Biochemist: How does a binder grip a surface where acidic and basic side chains lie among hydrophobic ones? Any charge it covers needs a partner to make up for lost water. That is the problem for a nanobody against this glutaredoxin domain-containing protein from Aquificaceae.

The target sequence: MKFLLVTQEVCPRCDRAKKLLREVQREVPFEWEEVDMYEMLDTFTYLGIATTPVLLLEDEDEDYTEEHILFMGELPRKWRLKEIIESYIEKYAEPEREAV

The starting nanobody: DVQLVESGGGLVHPGGSLRLSCAASGRTASVNGMGWFRQAPGKDREFVAAITLVLGTTYYADSVQGRFTISRDNDKNSVYLQMNSLKPEDTAVYYCAAGLLVRRKYREENFDYWGRGTQVTVSS

Modelled complex:
């Protein structure tokens, strides 16, 4: 399971989002990757997204729906972002990692 | 954990209206969708309506389309179901549900949190 941060150049919100994800990643074991918005233009058009950054749950088949979107625009504060990421890990991590 | 509390149920004549409310509390960041299910006596629980939390997209069962409207107030972590043109067939216990959903799967097994339910009775 991996997250995508869709960004563009000259984007202060994107810069803050990258820094924040790095901070959360020190506390929670998850993978993420930065993707330029121009690589995701078809997906953005299909979903009606007109802003950056966007935090997505990666889909291996690139069959994105609105439910793959964790957040759009300014990411929340660290504690809330951590809770959001942990929730996805808890529900959609590999079956052997199921919470008791 | 997320706690859901429904309110607004009651008794109403056919053709009348009711507005249900559902307040969410706790780890509300752990859900991305909220909705309503209902269960009439002797029947399986069925989907009524849902709303997504990021885009605000709404979904309705065919039986309520055009009569019911789901909405959300992000500041209050609340979801509302405006029920108009009520029919005796709408009589049921209405449950608020919330989950972390993907791929538009609005079956009850995909909702992680449930309220106690509120009774709606439509009778002459």
């Amino acid at each position: 399971m991996k997250f995508l941060l869709v960004t563009q150049e000259v984007c202060p919100r994107c810069d803050r989002a990258k820094k924040l994800l790095r901070e959360v990643q020190r506390e929670v074991p998850f993978e993420w990757e930065e993707v330029d918005m121009y690589e995701m233009l078809d997906t953005f058009t299909y979903l009606g997204i007109a802003t950056t950054p966007v935090l997505l749950l990666e889909d291996e088949d690139e069959d994105y729906t609105e439910e793959h979107i964790l957040f759009m625009g300014e990411l929340p504060r660290k504690w809330r972002l951590k809770e959001i990421i942990e929730s996805y890990i808890e529900k959609y991590a590999e079956p052997e990692r199921e919470a008791v | 954990d997320v706690q859901l509390v429904e309110s607004g149920g009651g008794l109403v004549h056919p053709g009348g209206s009711l507005r249900l409310s559902c307040a969410a509390s706790g780890r509300t960041a752990s859900v991305n969708g909220m909705g309503w299910f209902r269960q009439a006596p002797g029947k399986d629980r069925e989907f009524v309506a849902a709303i997504t939390l990021v885009l605000g997209t709404t979904y309705y069962a065919d039986s309520v389309q055009g009569r019911f409207t789901i909405s959300r107030d992000n500041d209050k972590n609340s979801v509302y179901l405006q029920m108009n043109s009520l029919k005796p067939e709408d009589t049921a216990v209405y449950y608020c549900a919330a989950g972390l959903l993907v791929r538009r799967k609005y079956r009850e097994e995909n909702f992680d949190y449930w309220g106690r339910g509120t009774q709606v009775t439509v009778s002459s």

Structural biologist: Every structure and binding outcome here comes from prediction, and none from measurement. Numbering runs sequentially along each chain, with no antibody scheme. Each trial makes substitutions in the incumbent, the best binder so far.

Biochemist: Give me a verdict on A29P/L100D: tighter, looser or the same?

Structural biologist: Looser, by prediction. Proline stiffens CDR1 and aspartate puts a charge in CDR3, but neither the start nor this variant docks convincingly, so contacts can't explain the loss.

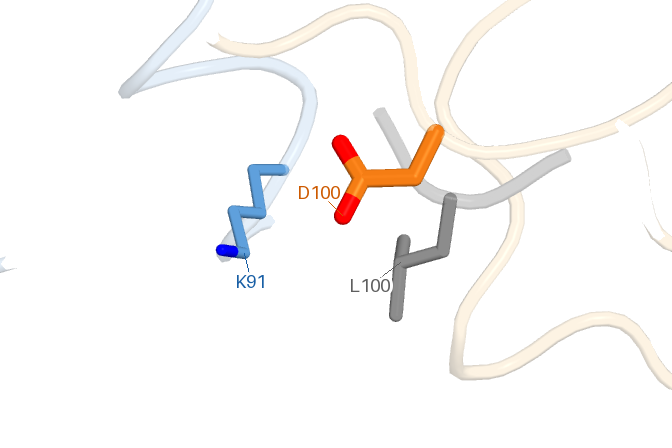
L100D near target K91, with the old binder laid onto the new pose, the old side chain gray, the new one orange and target residues blue. Dashes in these pictures mark polar contacts in a single prediction; the text counts only contacts that most of the models share.

Biochemist: Is A29G/L101H/Y106V bad news for binding?

Structural biologist: No, the predicted news is about neutral. CDR1 loses a methyl group, while CDR3 gains an imidazole and loses a phenol. There is still no reliable placement on the target, and the start remains the incumbent.

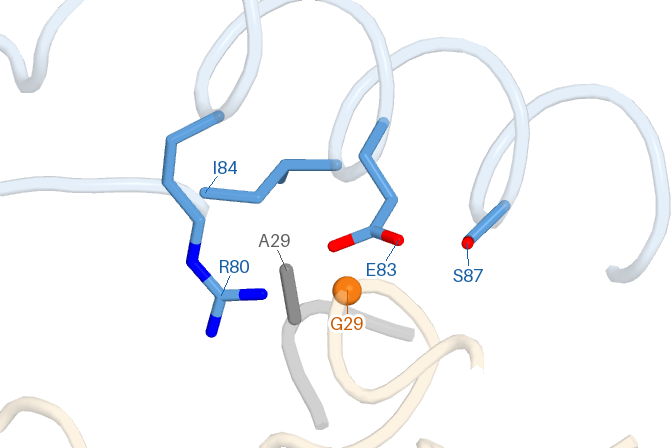
A29G with target R80, E83, I84 and S87.

Biochemist: Relative to the incumbent, is L55R a tighter or a looser binder?

Structural biologist: Tighter in the model, and it becomes the incumbent. The binder now has a defined position. In CDR2, R55 forms a salt bridge with target E66, hydrogen-bonds to the backbone of target L47 and rests against target M72. Leucine offers only hydrocarbon, whereas arginine adds a charged, hydrogen-donating tip, which probably suits this mixed patch.

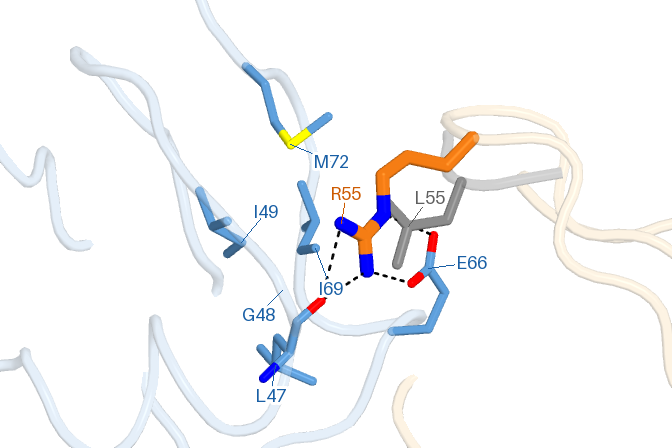
L55R among target L47, G48, I49, E66, I69 and M72.

Biochemist: Would you expect S30E/L100R to loosen the hold?

Structural biologist: Yes, the predicted hold loosens greatly, and the defined docking is lost. In the incumbent, S30 in CDR1 only grazes target S87, but L100 lies against target S87, Y88 and Y92, with backbone hydrogen bonds to K91 and Y92. Arginine there might be repelled by target K91, though the glutamate could share the blame.

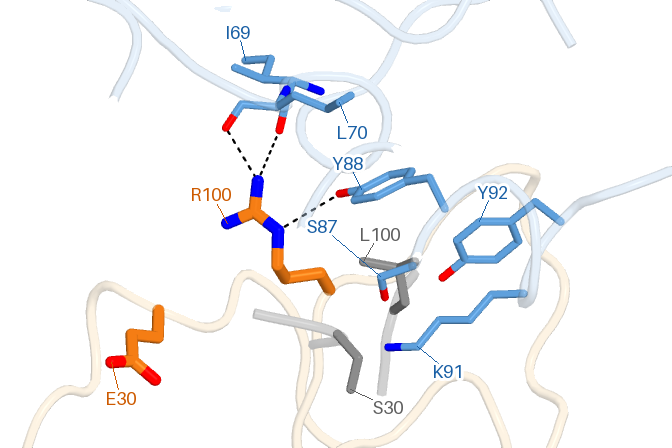
L100R and S30E with target S87, Y88, K91 and Y92.

Biochemist: What about S30I/T57I/L101T? Worth it?

Structural biologist: Probably not; binding is predicted to fall steeply. Binder S30 and L101 make only glancing contacts, while T57 in CDR2 sits against target E66. Isoleucine removes a hydroxyl beside that carboxylate, which may matter, but the variant gives no dependable complex to inspect.

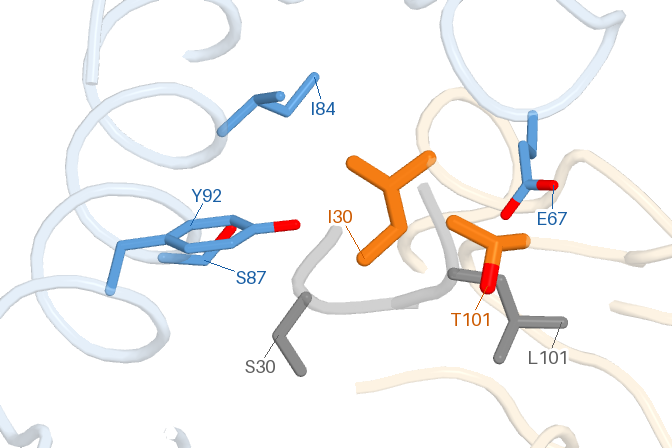
L101T and S30I with target E67, I84, S87 and Y92.

Biochemist: Your verdict on R103Y/D112Q?

Structural biologist: Far looser, as computed, with no settled placement. Both CDR3 residues make salt bridges in the incumbent: R103 with target D59 and D61, and D112 with target K91. Neutral replacements can't keep those charge pairs, though this trial doesn't say which loss matters.

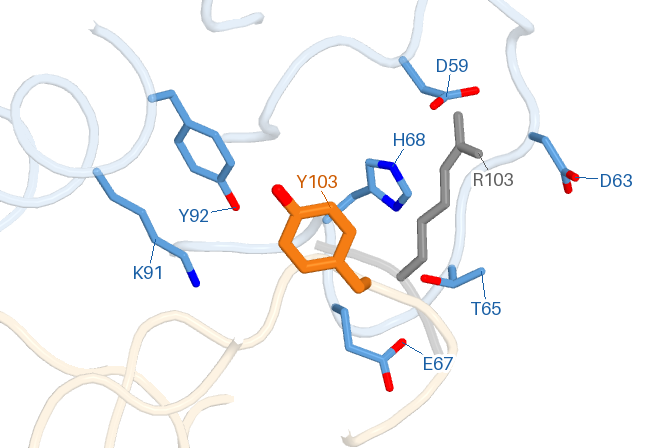
R103Y with target residues including D59, D63, T65, E67 and H68.

Biochemist: Frankly, is A29K/T57P/L101P bad news?

Structural biologist: Yes, predicted binding suffers badly and the docking becomes uncertain. The binder's small A29 fits against target E83 and I84, where lysine may be too long. The prolines could also distort CDR2 beside target E66 and CDR3 beside target E67.

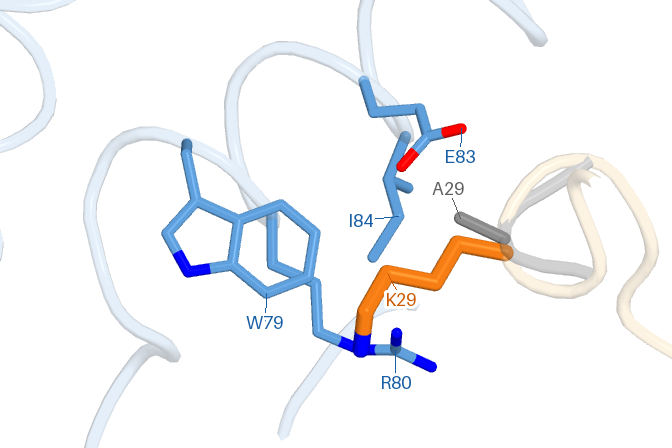
A29K near target W79, R80, E83 and I84, with the variant laid onto the earlier pose.

Biochemist: Is Y59R/D112G tighter or looser than the incumbent?

Structural biologist: Much looser, the prediction says, without a credible complex. Binder Y59 in CDR2 just brushes target E66 and E67. Arginine might seem a match for those acids, but any benefit fails to show alongside D112G, which removes the partner of target K91.

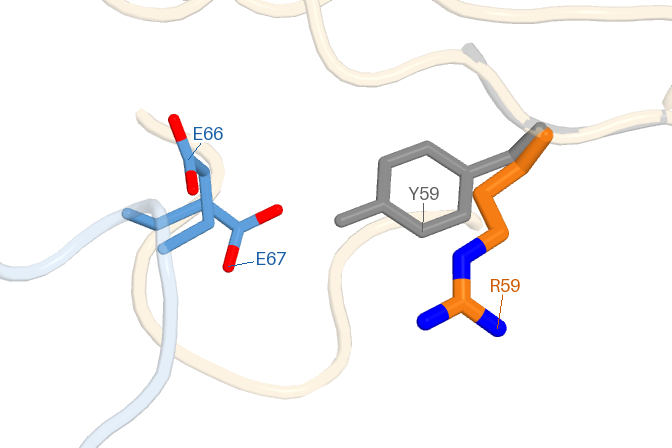
Y59R near target E66 and E67, with the variant laid onto the earlier pose.

Biochemist: Would you expect N110W to loosen the hold?

Structural biologist: No, the modelled hold is about unchanged, and the incumbent stays. This CDR3 position hydrogen-bonds to target K91 through its backbone, which tryptophan also does. Elsewhere, binder R27 loses its salt bridge with target E83 at no evident net cost.

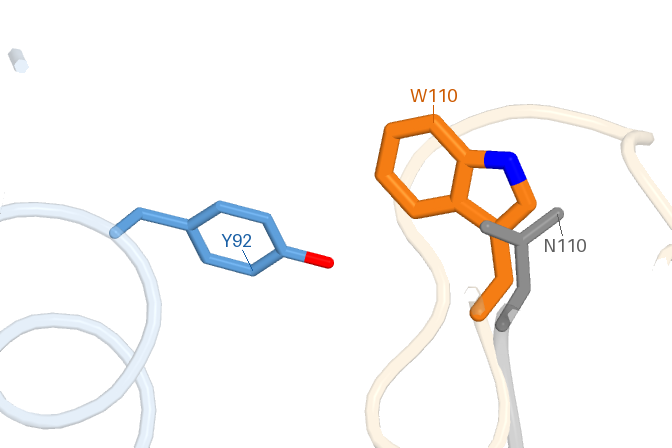
N110W with target Y92.

Biochemist: Is R103D/Y106F worth making?

Structural biologist: Not for binding; little change is expected, so it isn't kept. Binder R103 gives up its salt bridges and its contact with target H68, and the aspartate merely skims target T65 and E67. Phenylalanine loses the hydrogen bond from binder Y106 to target E67, while binder R55 gains one to the backbone of target G48. The lost contacts seem dispensable, or else compensated.

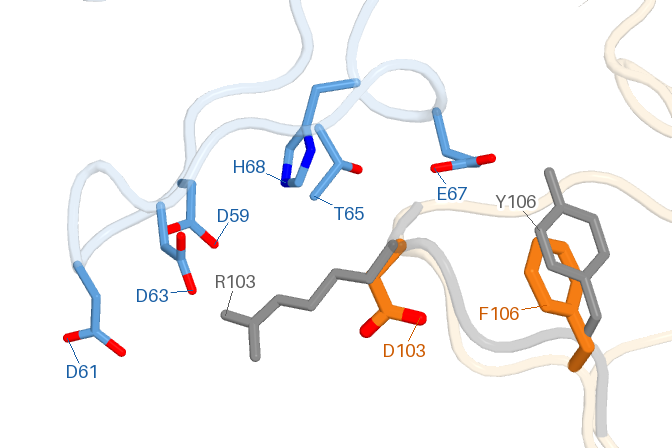
R103D and Y106F with target D59, D61, D63, T65, E67 and H68.

Biochemist: Tighter, looser or the same for R27H/L100M/D112Q?

Structural biologist: Far looser, by prediction, with no trustworthy docking. All three positions meet the same target helix. R27 in CDR1 pairs with target E83 and E90 and hydrogen-bonds to S87. Histidine is shorter and mostly neutral, glutamine lacks the charge for target K91, and methionine reshapes the contact with target Y88. Any of these could contribute.

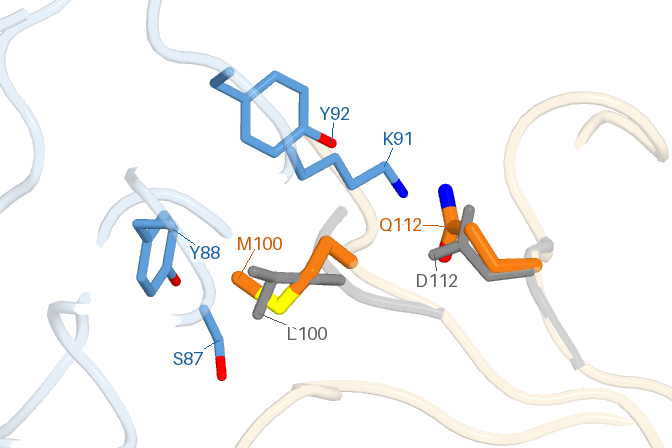
L100M and D112Q near target S87, Y88, K91 and Y92, with the variant laid onto the earlier pose.

Biochemist: Does Y59F/L100G spell trouble for binding?

Structural biologist: Yes, computed binding suffers severely, and no clear placement survives. Y59F removes only a hydroxyl from a marginal contact. Glycine is the likelier culprit, since it strips away the side chain lying on target Y88 and Y92 and makes CDR3 more flexible, but it isn't tested alone.

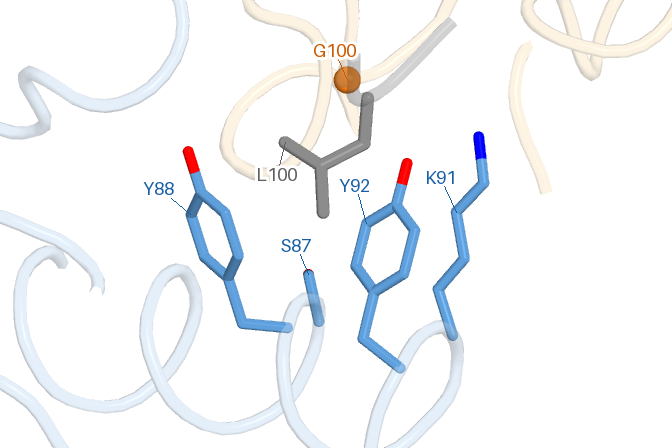
L100G near target S87, Y88, K91 and Y92, with the variant laid onto the earlier pose.

Biochemist: Against the incumbent, is T52W/R103W tighter or looser?

Structural biologist: Much looser in the model, with the docking unresolved. T52 in CDR2 already touches target E66, so an indole may not fit. Binder R103 loses its charge too, but the tolerated aspartate there suggests that added bulk, at either position, is the greater problem.

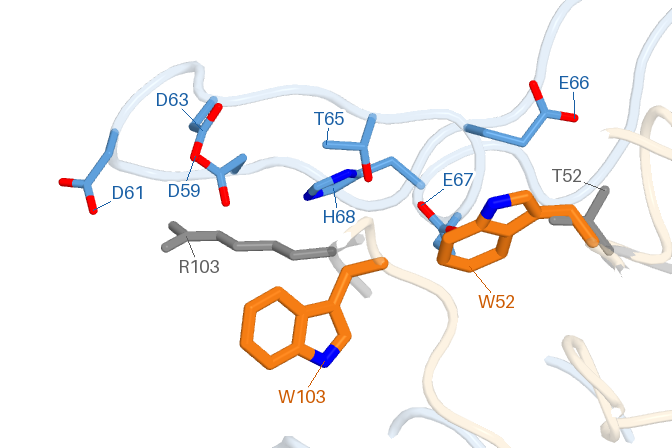
R103W and T52W near target D59, D61, E66, E67 and H68, with the variant laid onto the earlier pose.

Biochemist: Would you expect V31I/T52V/R104G to loosen the hold?

Structural biologist: No, it tightens the predicted hold, and all three carry forward. Valine, about the size of threonine, contacts target E67 as well as E66. Binder G104 keeps the backbone hydrogen bond to target E67, and position 31 in CDR1 has no lasting contact before or after.

Elsewhere, binder A29 gains a backbone hydrogen bond to target S87, binder V54 meets target I69, and binder R55 bonds to the backbone of target G48. R55 stops packing against target E66, and binder R27 loses its salt bridge to target E83. The loops may be settling into a better fit, but no single substitution can take the credit.

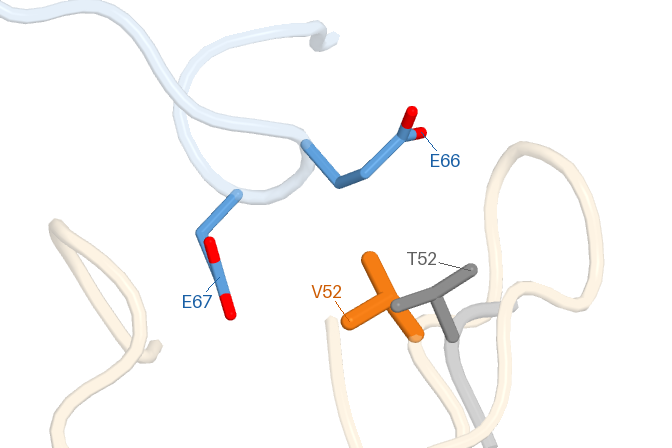
T52V with target E66 and E67.

Biochemist: Consider V52G/L100W/L101V. Worth it?

Structural biologist: Probably not; a large fall in binding is predicted, with no reliable complex. Glycine removes the side chain touching target E66 and E67, and tryptophan may crowd target S87 and Y88. Valine alters only a light contact with target E67 and Y92.

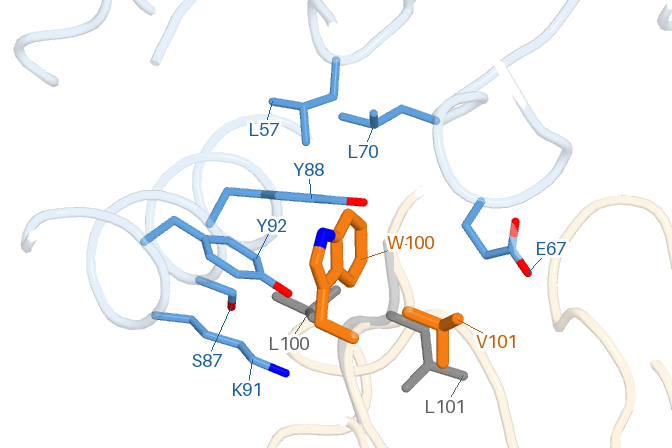
L100W and L101V near target E67, S87, Y88, K91 and Y92, with the variant laid onto the earlier pose.

Biochemist: What's the verdict on A29K/L101A?

Structural biologist: Far looser, as modelled, and the placement is again uncertain. Binder A29 nestles against target E83 and I84 with its backbone bonded to S87, so lysine could push CDR1 away despite the nearby acid. But both trials with A29K also change binder L101, which might support CDR3 more than its faint contacts suggest.

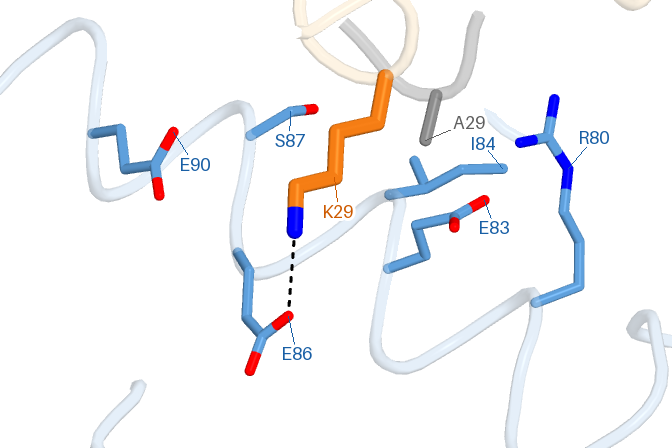
A29K with target R80, E83, I84, E86, S87 and E90.

Biochemist: Is G33A/N110D bad news for binding?

Structural biologist: No, good news: predicted binding rises, and both are kept. The contacts don't explain it. Before and after, position 33 in CDR1 has no consistent target contact, and binder position 110 only grazes target K91. Alanine might steady its loop, or aspartate might attract that lysine, but both ideas are conjecture.

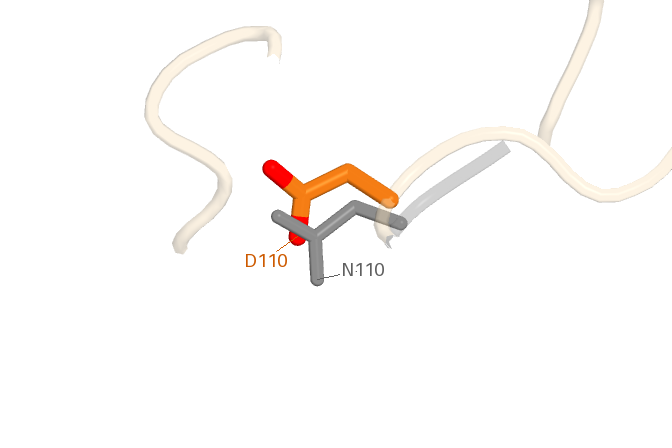
N110D, with no target residue close enough to be drawn.

Biochemist: Which design comes out best overall?

Structural biologist: The one carrying V31I/G33A/T52V/L55R/R104G/N110D. It is predicted to bind far better than the start, with moderate confidence in the modelled interface.

Its sequence: DVQLVESGGGLVHPGGSLRLSCAASGRTASINAMGWFRQAPGKDREFVAAIVLVRGTTYYADSVQGRFTISRDNDKNSVYLQMNSLKPEDTAVYYCAAGLLVRGKYREEDFDYWGRGTQVTVSS

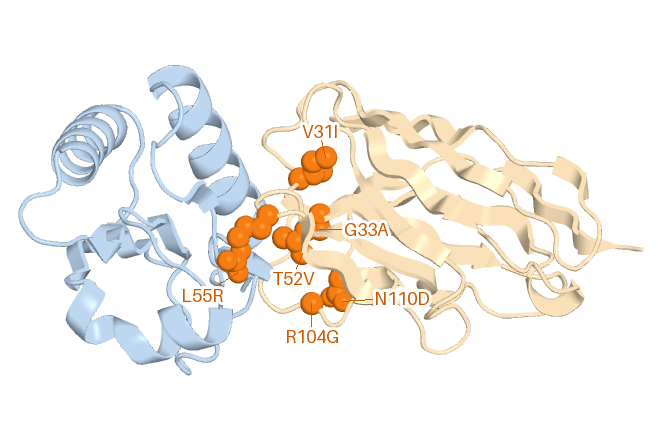
The final complex, with the target pale blue, the binder pale orange and side chains that differ from the start as orange spheres.

Biochemist: So what does this target want from a binder?

Structural biologist: The predictions most clearly favor arginine at binder position 55, the only gain traced to one substitution. It pairs with target E66, lies on M72 and bonds to the backbone of L47 and G48. Nearby, they favor compact binder side chains, V52 and T57, against target E66, with binder V54 on target I69.

Along the target helix, the favored design has a small A29 against target E83 and I84, and a medium-sized hydrophobic L100 against target S87 and Y88. Binder R27 and D112 supply opposite charges for target E90 and K91, respectively, while binder V102 covers target L57, H68 and Y92.

The predictions argue against replacing binder L100 or D112, putting bulky residues at 29 or 52, or disturbing T57 and L101 in a docked design, although all those warnings come from combined substitutions. Binder positions 103, 104, 106 and 110 each accept at least one replacement and look like safer places to explore.